# Recognition of a fungal TAZ-type domain by a nanobody

A surface that mixes hydrocarbon with charge poses a double problem: a binder must cover the nonpolar groups without depriving the polar ones of partners. The site studied here, on a TAZ-type domain-containing protein from Agaricomycetes, was such a surface, with methionine, isoleucine and valine lying among arginines and aspartates. The binder was a nanobody of 125 residues.

Target sequence: MCQRMADGTRWLKCMHFQRHMITAIVDCNSRRCTRSLRHPRECRQPTCLQNFGDEIQRDIDKVDEYCFACRAAQARAARDAAASSS

Starting nanobody: DVQLVESGGGLVQPGGSLRLSCAASGRTFSTYAMGWFRQAPGKEREFVVAILWGGNPLDAVSLEGRFTISRDNAKNTVYLQINSLRPEDTAVYYCASKRLSPIYFLNADDQYDYWGQGTLVTVSS

Predicted starting complex, target first:
Amino acid sequence: MCQRMADGTRWLKCMHFQRHMITAIVDCNSRRCTRSLRHPRECRQPTCLQNFGDEIQRDIDKVDEYCFACRAAQARAARDAAASSS
Amino acid sequence: DVQLVESGGGLVQPGGSLRLSCAASGRTFSTYAMGWFRQAPGKEREFVVAILWGGNPLDAVSLEGRFTISRDNAKNTVYLQINSLRPEDTAVYYCASKRLSPIYFLNADDQYDYWGQGTLVTVSS
Repeated sequence: MCQRMADGTRWLKCMHFQRHMITAIVDCNSRRCTRSLRHPRECRQPTCLQNFGDEIQRDIDKVDEYCFACRAAQARAARDAAASSS
Repeated sequence: DVQLVESGGGLVQPGGSLRLSCAASGRTFSTYAMGWFRQAPGKEREFVVAILWGGNPLDAVSLEGRFTISRDNAKNTVYLQINSLRPEDTAVYYCASKRLSPIYFLNADDQYDYWGQGTLVTVSS
């Protein structure tokens, strides 16, 4: 399968990747992959692959913090814990 | 327009290393993606490594970890470092550049706009 390349931020405390943009595609060179430049334009076979493979992620920025989603989850967990204790 | 001139090719022994250079002239070099391709006799041109425009640090995409790419924007030059050379690395090595584009196929040679004339690398058997 073809793979997309993405630039983004790696949040080092949770290791989550925050995508900023897709920068390029690595072609798998398969005629049976609809994402590949090798796929025939006239091909109508429904068995051809339509999905990208695993994303190639480039950490153009690294931040030693939890990502925003993780911080929100921690805040929710803290509120829920406090509510149970009362 | 951009003109690309490769240099640094030659005869090397297996296990050795070689650094190829690609000097660019013309437009601002730092806004182009740069790639290296190679073609052995009787074979199709093959992607080796590329470095995307912008961004620091940029990770390169390479055929194998033995190939690394770097750029010096002050000198408008891109370098290909080839380590642990093998006889199958014998080929003409070409530098290529791609104009800024939102999405392009990094390893497809027909996606690159400008090409050098190539430099020959021969690895003795």

All structures were models, and their effects on binding were predicted rather than measured. Residues are numbered sequentially along each chain, not by an antibody scheme. Each design was made from, and compared with, the best so far, called the working design.

At the start, the nanobody's CDR3 loop lay along a target strand, with the backbones of Tyr104 and Leu106 hydrogen-bonded to target Ile25. Leu52 and Asp59 in CDR2 packed against target Arg58, while Leu52 and framework Val61 met target Met5.

## The CDR2 and CDR3 loops

The first design changed leucine 58 to isoleucine and phenylalanine 105 to leucine, and was predicted to bind much more weakly. Leu58 in CDR2 had made no steady contact, whereas Phe105 in CDR3 had rested on the target's Ile25, Asp27 and Leu37. The variant had no reliable pose. Loss of the ring was the likelier cause, though this pair alone could not establish it.

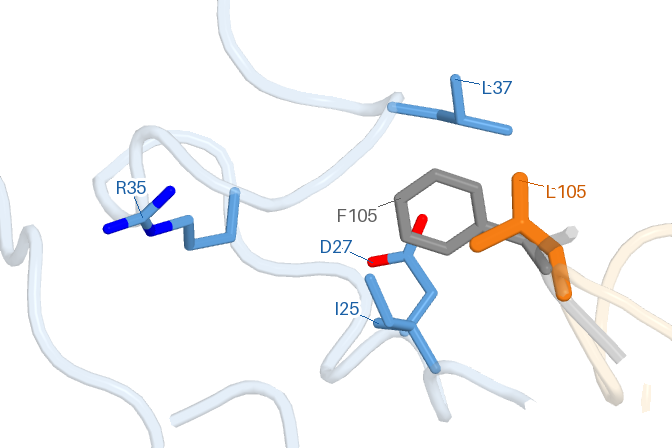
Phenylalanine 105 to leucine, with the old side chain gray, the new one orange, and target Ile25, Asp27, Arg35 and Leu37 blue. These views use one predicted model apiece and draw its polar contacts as dashes; some don't hold up in repeat predictions, and the text doesn't count them.

Aspartate 59 to glutamate, together with proline 102 to asparagine, was disfavored by the calculation. The nanobody's Asp59 had packed on target Arg58, and Pro102 had no steady partner. Glutamate kept the charge at greater length, while asparagine relaxed a backbone constraint in CDR3. Either might have mattered, as the complex could not be modelled with confidence.

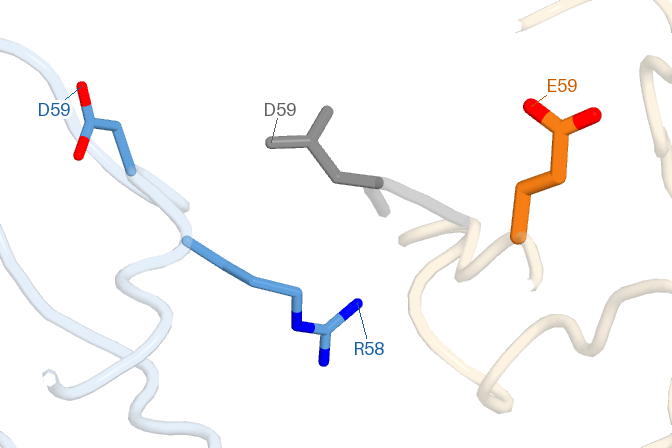
Aspartate 59 to glutamate near target Arg58 and Asp59, with the variant laid onto the earlier pose.

Phenylalanine 105 to leucine, made alone, was predicted to weaken binding greatly. Again no dependable pose emerged, so this mutation was sufficient for a loss like that of the first design. Leucine is hydrophobic too, but presumably lacked the broad, flat face needed to span target Ile25, Asp27 and Leu37.

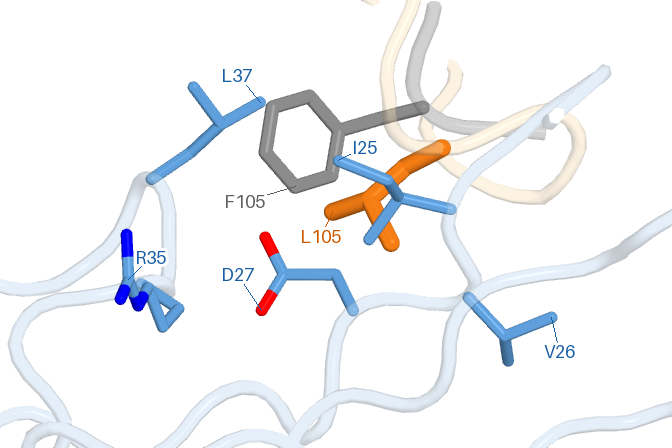
Phenylalanine 105 to leucine, laid onto the earlier pose beside target Ile25, Val26, Asp27, Arg35 and Leu37.

The calculation strongly disfavored leucine 52 to methionine combined with proline 57 to isoleucine. Leu52 had packed against target Met5 and Arg58, while Pro57 had no consistent contact. Both substitutions could have loosened CDR2, one through a more flexible side chain and the other through a freer backbone, but the uncertain pose left this untested.

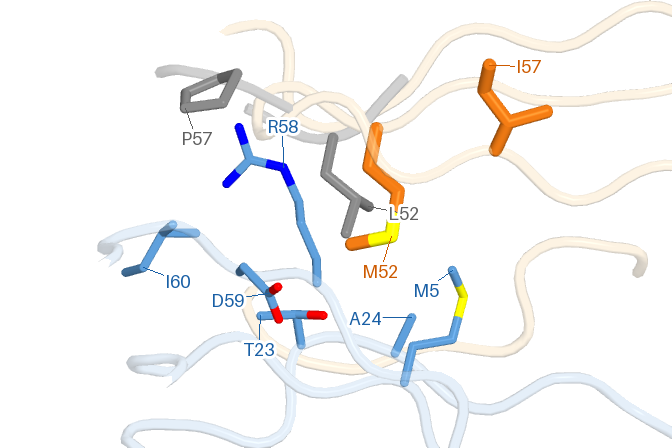
Leucine 52 to methionine and proline 57 to isoleucine, near target Met5, Thr23, Ala24, Arg58, Asp59 and Ile60.

## CDR3 along the target strand

Isoleucine 103 to leucine left predicted binding essentially unchanged. The isoleucine had packed on target Ile25, and its isomer only grazed target Thr23 and Ala24. That packing therefore appeared to contribute little, and the starting sequence remained the working design.

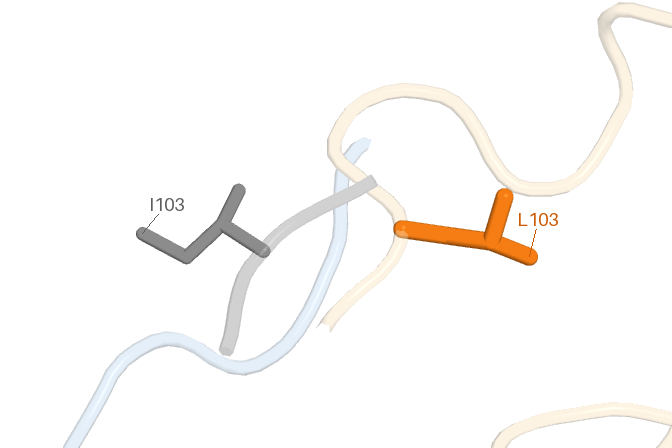
Isoleucine 103 to leucine, with the old binder laid onto the new pose and no target residue near enough to draw.

With phenylalanine 105 changed to tyrosine, the nanobody was predicted to bind more tightly. The ring still covered target Ile25, Asp27 and Leu37, and the residue now made a hydrogen bond to the backbone of target Arg35. The added hydroxyl had evidently found a polar partner without displacing the ring, although the nanobody's Leu106 lost its packing on target Met5. This became the working design.

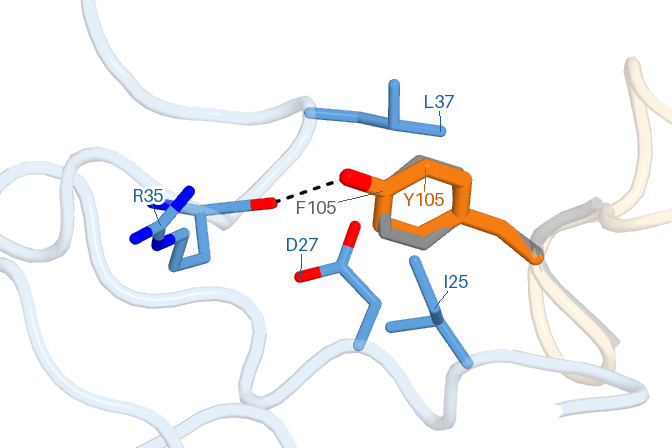
Phenylalanine 105 to tyrosine, among target Ile25, Asp27, Arg35 and Leu37.

Tyrosine 104 to phenylalanine and glutamine 111 to asparagine, both in CDR3, were jointly favored by the calculation and carried forward. Residue 104 kept its backbone bond to target Ile25 but stopped packing on target Ala24, and residue 111 still only brushed target Leu37. The nanobody's Leu106 gained packing on target Ala24 and Val26, while its Ile103 left target Ile22 and Ile25, and its Tyr32 lost a hydrogen bond to the backbone of target Thr23. The loop seemed to have settled differently, but neither mutation could be credited alone.

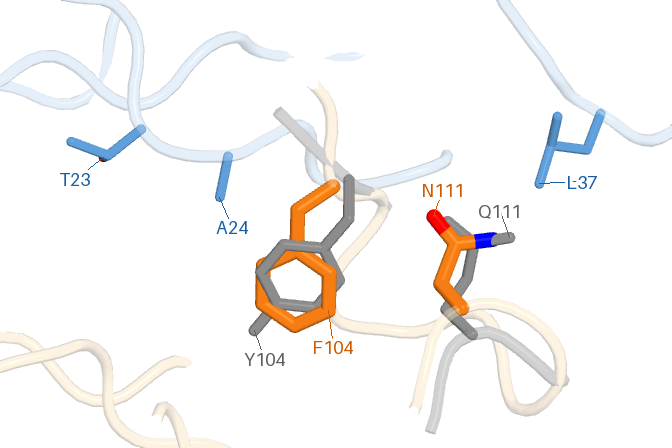
Tyrosine 104 to phenylalanine and glutamine 111 to asparagine, with target Thr23, Ala24 and Leu37.

Phenylalanine 104 to leucine gave a design predicted to bind more weakly. The backbone bond to target Ile25 survived, and the nanobody's Ile103 regained its packing there, but Leu106 lost target Ala24 and Val26. The ring at 104 may thus have served indirectly, by positioning its neighbors.

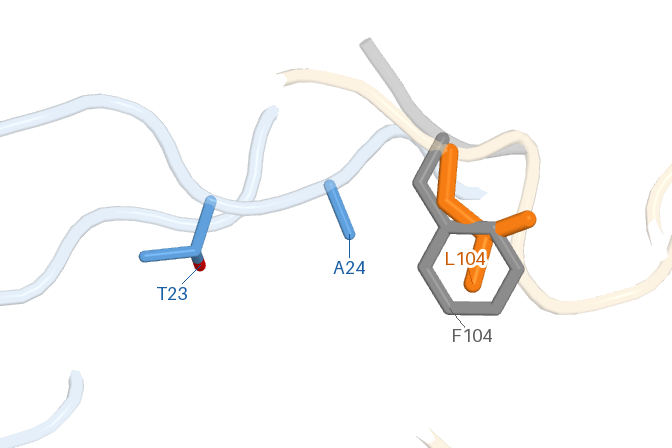
Phenylalanine 104 to leucine, beside target Thr23 and Ala24.

## The patches around target Met5 and Leu37

A design combining leucine 58 to tryptophan, aspartate 59 to glutamine and leucine 106 to isoleucine was predicted to bind more tightly, and became the working design. Ile106 kept the backbone bond to target Ile25 and packed on target Met5 and Val26 instead of Ala24 and Val26. Its β-branched side chain, a type common in strands, may have suited this extended segment. Neither Trp58 nor Gln59 made steady contact. Elsewhere, the nanobody's Tyr32 recovered its bond to target Thr23, Leu52 left target Arg58, and Val61 left target Val26. The share owed to each mutation was unresolved.

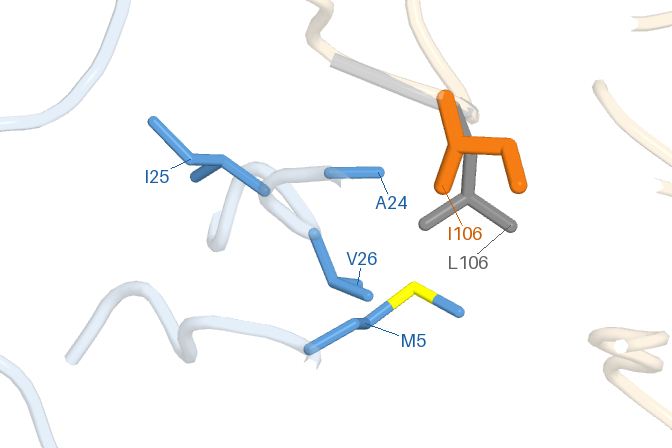
Leucine 106 to isoleucine, with target Met5, Ala24, Ile25 and Val26.

Predicted binding became far weaker when leucine 52 was changed to serine and tyrosine 105 to threonine. Ser52 scarcely reached target Thr23, on which the leucine had been packing. Thr105 retained target Asp27 but lost Ile25, Leu37 and the bond to Arg35, suggesting that a hydroxyl on a short side chain could not stand in for tyrosine. The nanobody's Tyr32 also lost its hydrogen bond, and new packing by Trp53 and Phe104 did not compensate.

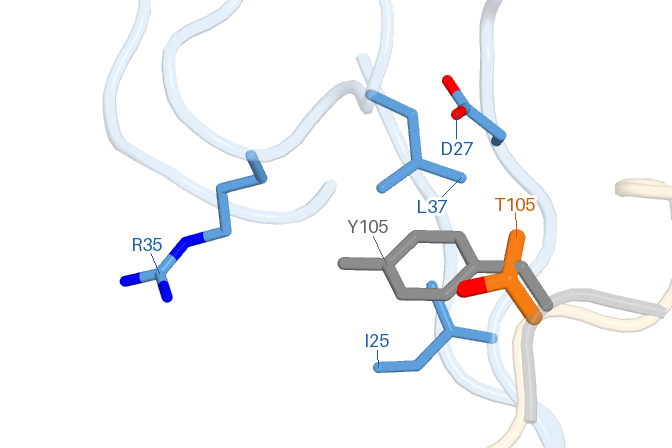
Tyrosine 105 to threonine, with target Ile25, Asp27, Arg35 and Leu37.

Leucine 52 to phenylalanine, phenylalanine 104 to isoleucine and asparagine 107 to tyrosine were strongly disfavored as a set. Asn107 had packed on target Val26 and Asp27 and hydrogen-bonded to the Asp27 backbone, an arrangement that a bulky ring might well disturb. However, residues 52 and 104 had also contacted the target, and without a trustworthy pose the cause could not be located.

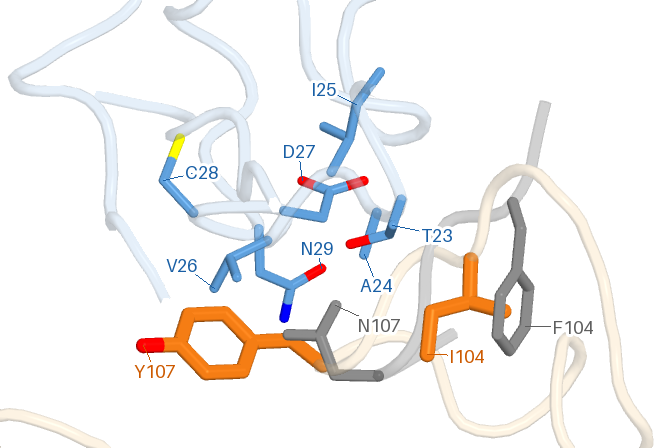
Asparagine 107 to tyrosine and phenylalanine 104 to isoleucine, along target Thr23 through Asn29.

The calculation favored glutamine 59 to leucine paired with asparagine 111 to methionine, and both entered the working design. Where glutamine had found no steady partner, Leu59 packed on target Met5 and Arg58. An arginine offers a hydrocarbon stem as well as a charge, which could explain the fit. The nanobody's Leu52 also gained target Met5, Pro57 gained target Arg58, and Val61 regained target Val26. Met111 remained at the fringe of target Leu37, so the contacts pointed to Leu59, although it was not tested alone.

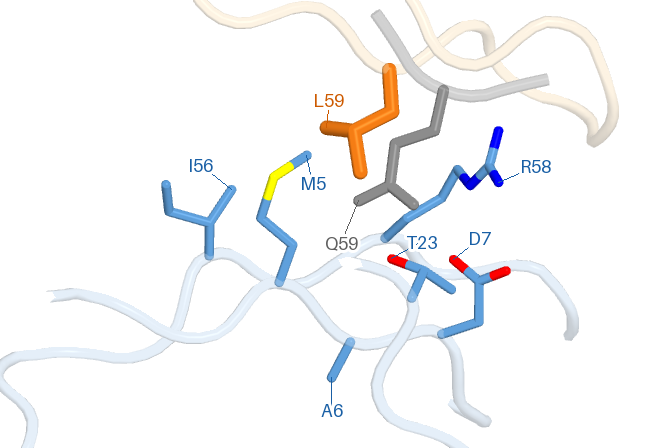
Glutamine 59 to leucine, near target Met5, Ala6, Asp7, Thr23, Ile56 and Arg58.

Weaker binding was predicted for leucine 52 to isoleucine with phenylalanine 104 to leucine. Residue 52 still packed on target Met5, and residue 104 kept its backbone bond to target Ile25, so the contacts offered no explanation. The result did agree with the earlier cost of leucine at 104.

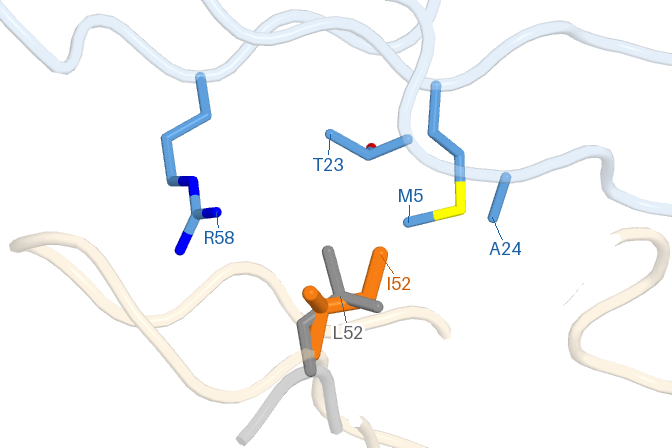
Leucine 52 to isoleucine, with target Met5, Thr23, Ala24 and Arg58.

## The rim from target Thr23 to Arg58, and the central strand

Tyrosine 32 to phenylalanine in CDR1, with glycine 54 to tyrosine and proline 57 to lysine in CDR2, was disfavored by the calculation. Lacking the hydroxyl, Phe32 made no hydrogen bond to target Thr23. The backbone bonds from Gly54 and Pro57 to target Arg58 disappeared, and Lys57 only skimmed target Met5. The nanobody's Leu52 and Leu59 lost their packing as well, though Trp58 reached target Met5. Glycine and proline had probably shaped the loop, and a positive lysine near an arginine may have added to the cost.

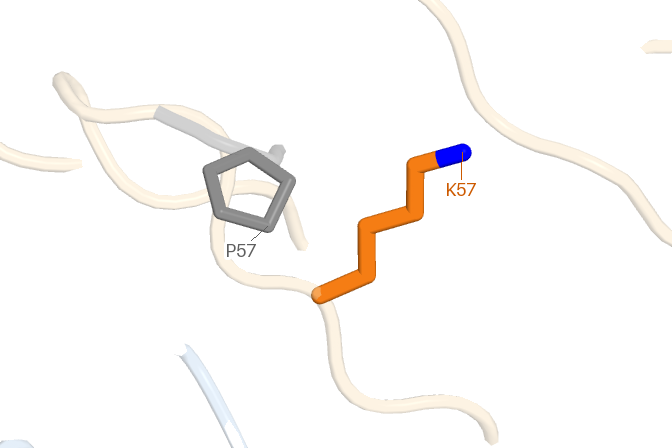
Proline 57 to lysine, with the old binder laid onto the new pose and no target residue within drawing range.

Tyrosine 105 to glutamate was predicted to weaken binding. The nanobody adopted a different pose, in which Glu105 lay loosely by target His20 and Met21, having lost all the tyrosine's partners. A carboxylate was presumably ill suited to a nonpolar patch that also bordered the negative charge of target Asp27.

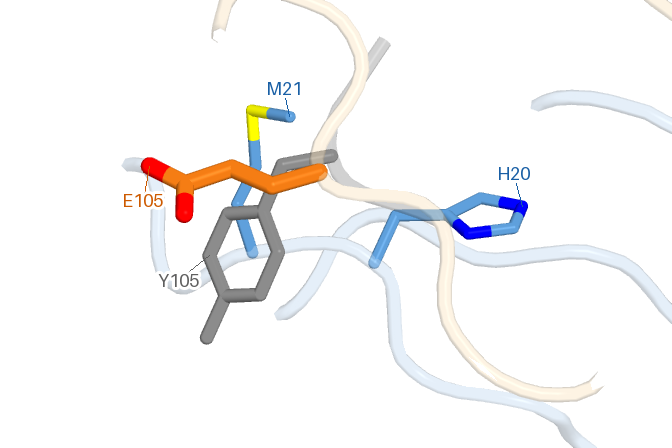
Tyrosine 105 to glutamate near target His20 and Met21, with the old binder laid onto the new pose.

The design carrying tryptophan 58 to glutamate and isoleucine 106 to methionine was predicted to bind much more weakly. Trp58 had only glanced against target Arg58, and the glutamate formed no steady contact despite its complementary charge. Met106 kept target Met5 and the backbone bond to Ile25, but exchanged Val26 for Ala24. These modest shifts did not readily account for so large a loss.

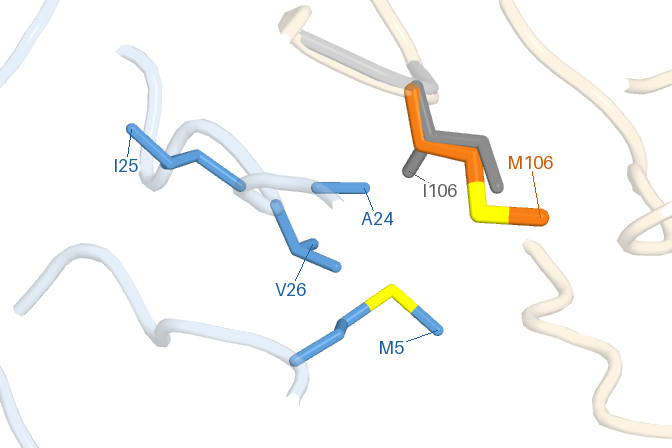
Isoleucine 106 to methionine, with target Met5, Ala24, Ile25 and Val26.

Changing tyrosine 32 to threonine and proline 57 to glutamate was disfavored. The short Thr32 no longer reached target Thr23, whereas Glu57 preserved both the packing and the backbone bond to target Arg58. The nanobody's Gly54 lost its bond to that arginine, and Leu52 gained one while leaving target Met5. Added packing by Ile103 and Phe104 on the target strand was evidently not enough to offset the losses.

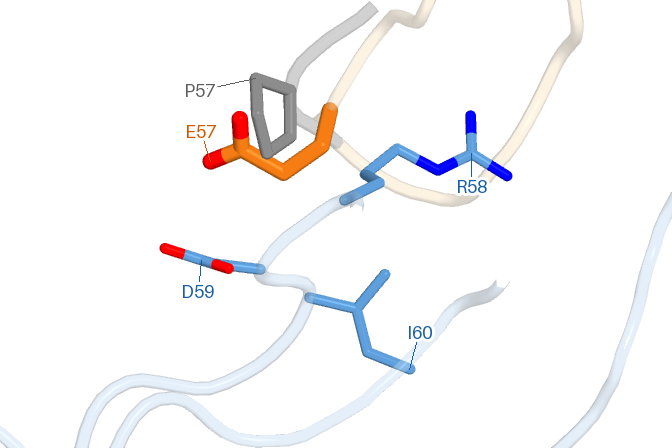
Proline 57 to glutamate, beside target Arg58, Asp59 and Ile60.

Tyrosine 32 to glutamine together with leucine 59 to serine also led to weaker predicted binding. Neither new residue held a steady contact, so the bond to target Thr23 and the leucine's packing on target Met5 and Arg58 were lost. The nanobody's Pro57 left target Arg58 and Leu52 moved from target Met5 to Ala24, while Asn56 and Trp58 took up packing on Arg58 and Met5, respectively. Serine was probably too small and polar to hold the original cluster together.

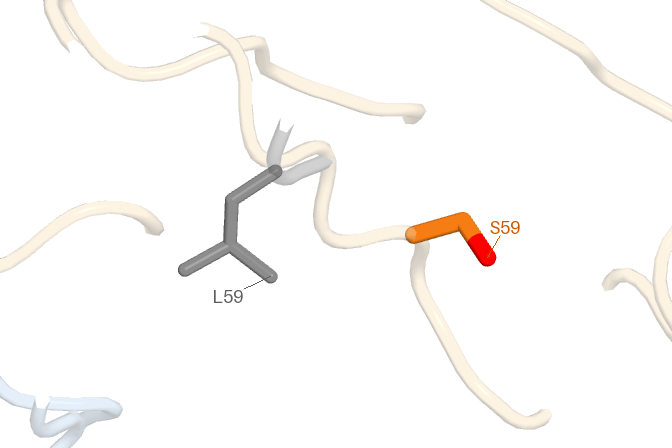
Leucine 59 to serine, with the old binder laid onto the new pose and no target residue close enough to show.

## The interface as a whole

The best design overall was the one that introduced Leu59 and Met111. It also differed from the start at Trp58, Phe104, Tyr105 and Ile106. It was predicted to bind far more tightly than the starting nanobody, and its interface was modelled with confidence.

Final nanobody: DVQLVESGGGLVQPGGSLRLSCAASGRTFSTYAMGWFRQAPGKEREFVVAILWGGNPWLAVSLEGRFTISRDNAKNTVYLQINSLRPEDTAVYYCASKRLSPIFYINADDMYDYWGQGTLVTVSS

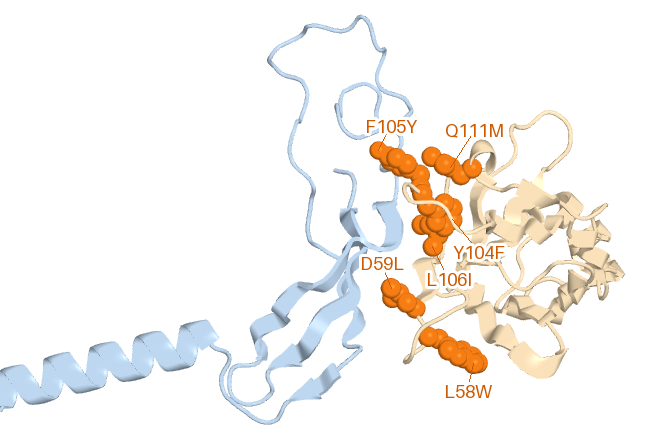
The final complex, with the target pale blue, the nanobody pale orange and the side chains that differ from the start as orange spheres.

Along the target strand, the predictions favored a CDR3 whose backbone paired with Ile25 through residues 104 and 106. The clearest preference was for tyrosine at 105, with its ring across target Ile25, Asp27 and Leu37 and a hydrogen bond to the Arg35 backbone. Phenylalanine was preferred to leucine at 104. The best design also placed a branched hydrophobic residue, Ile106, on target Met5 and Val26, and a small amide, Asn107, against the backbone of target Asp27.

Around target Met5 and Arg58, the predictions favored nonpolar packing by the nanobody's Leu52, Leu59 and Val61, with Gly54 and Pro57 supplying backbone hydrogen bonds and Tyr32 reaching the backbone of target Thr23. These preferences were less certain, because mutations there came in combinations. Residues 58, 103 and 111 made little steady contact in the best design.

The calculations argued most directly against removing the rings at 104 and 105. They also disfavored every design that replaced Tyr32, Leu52 or Pro57, and gave no support to placing glutamates in CDR2 to match the charge of target Arg58.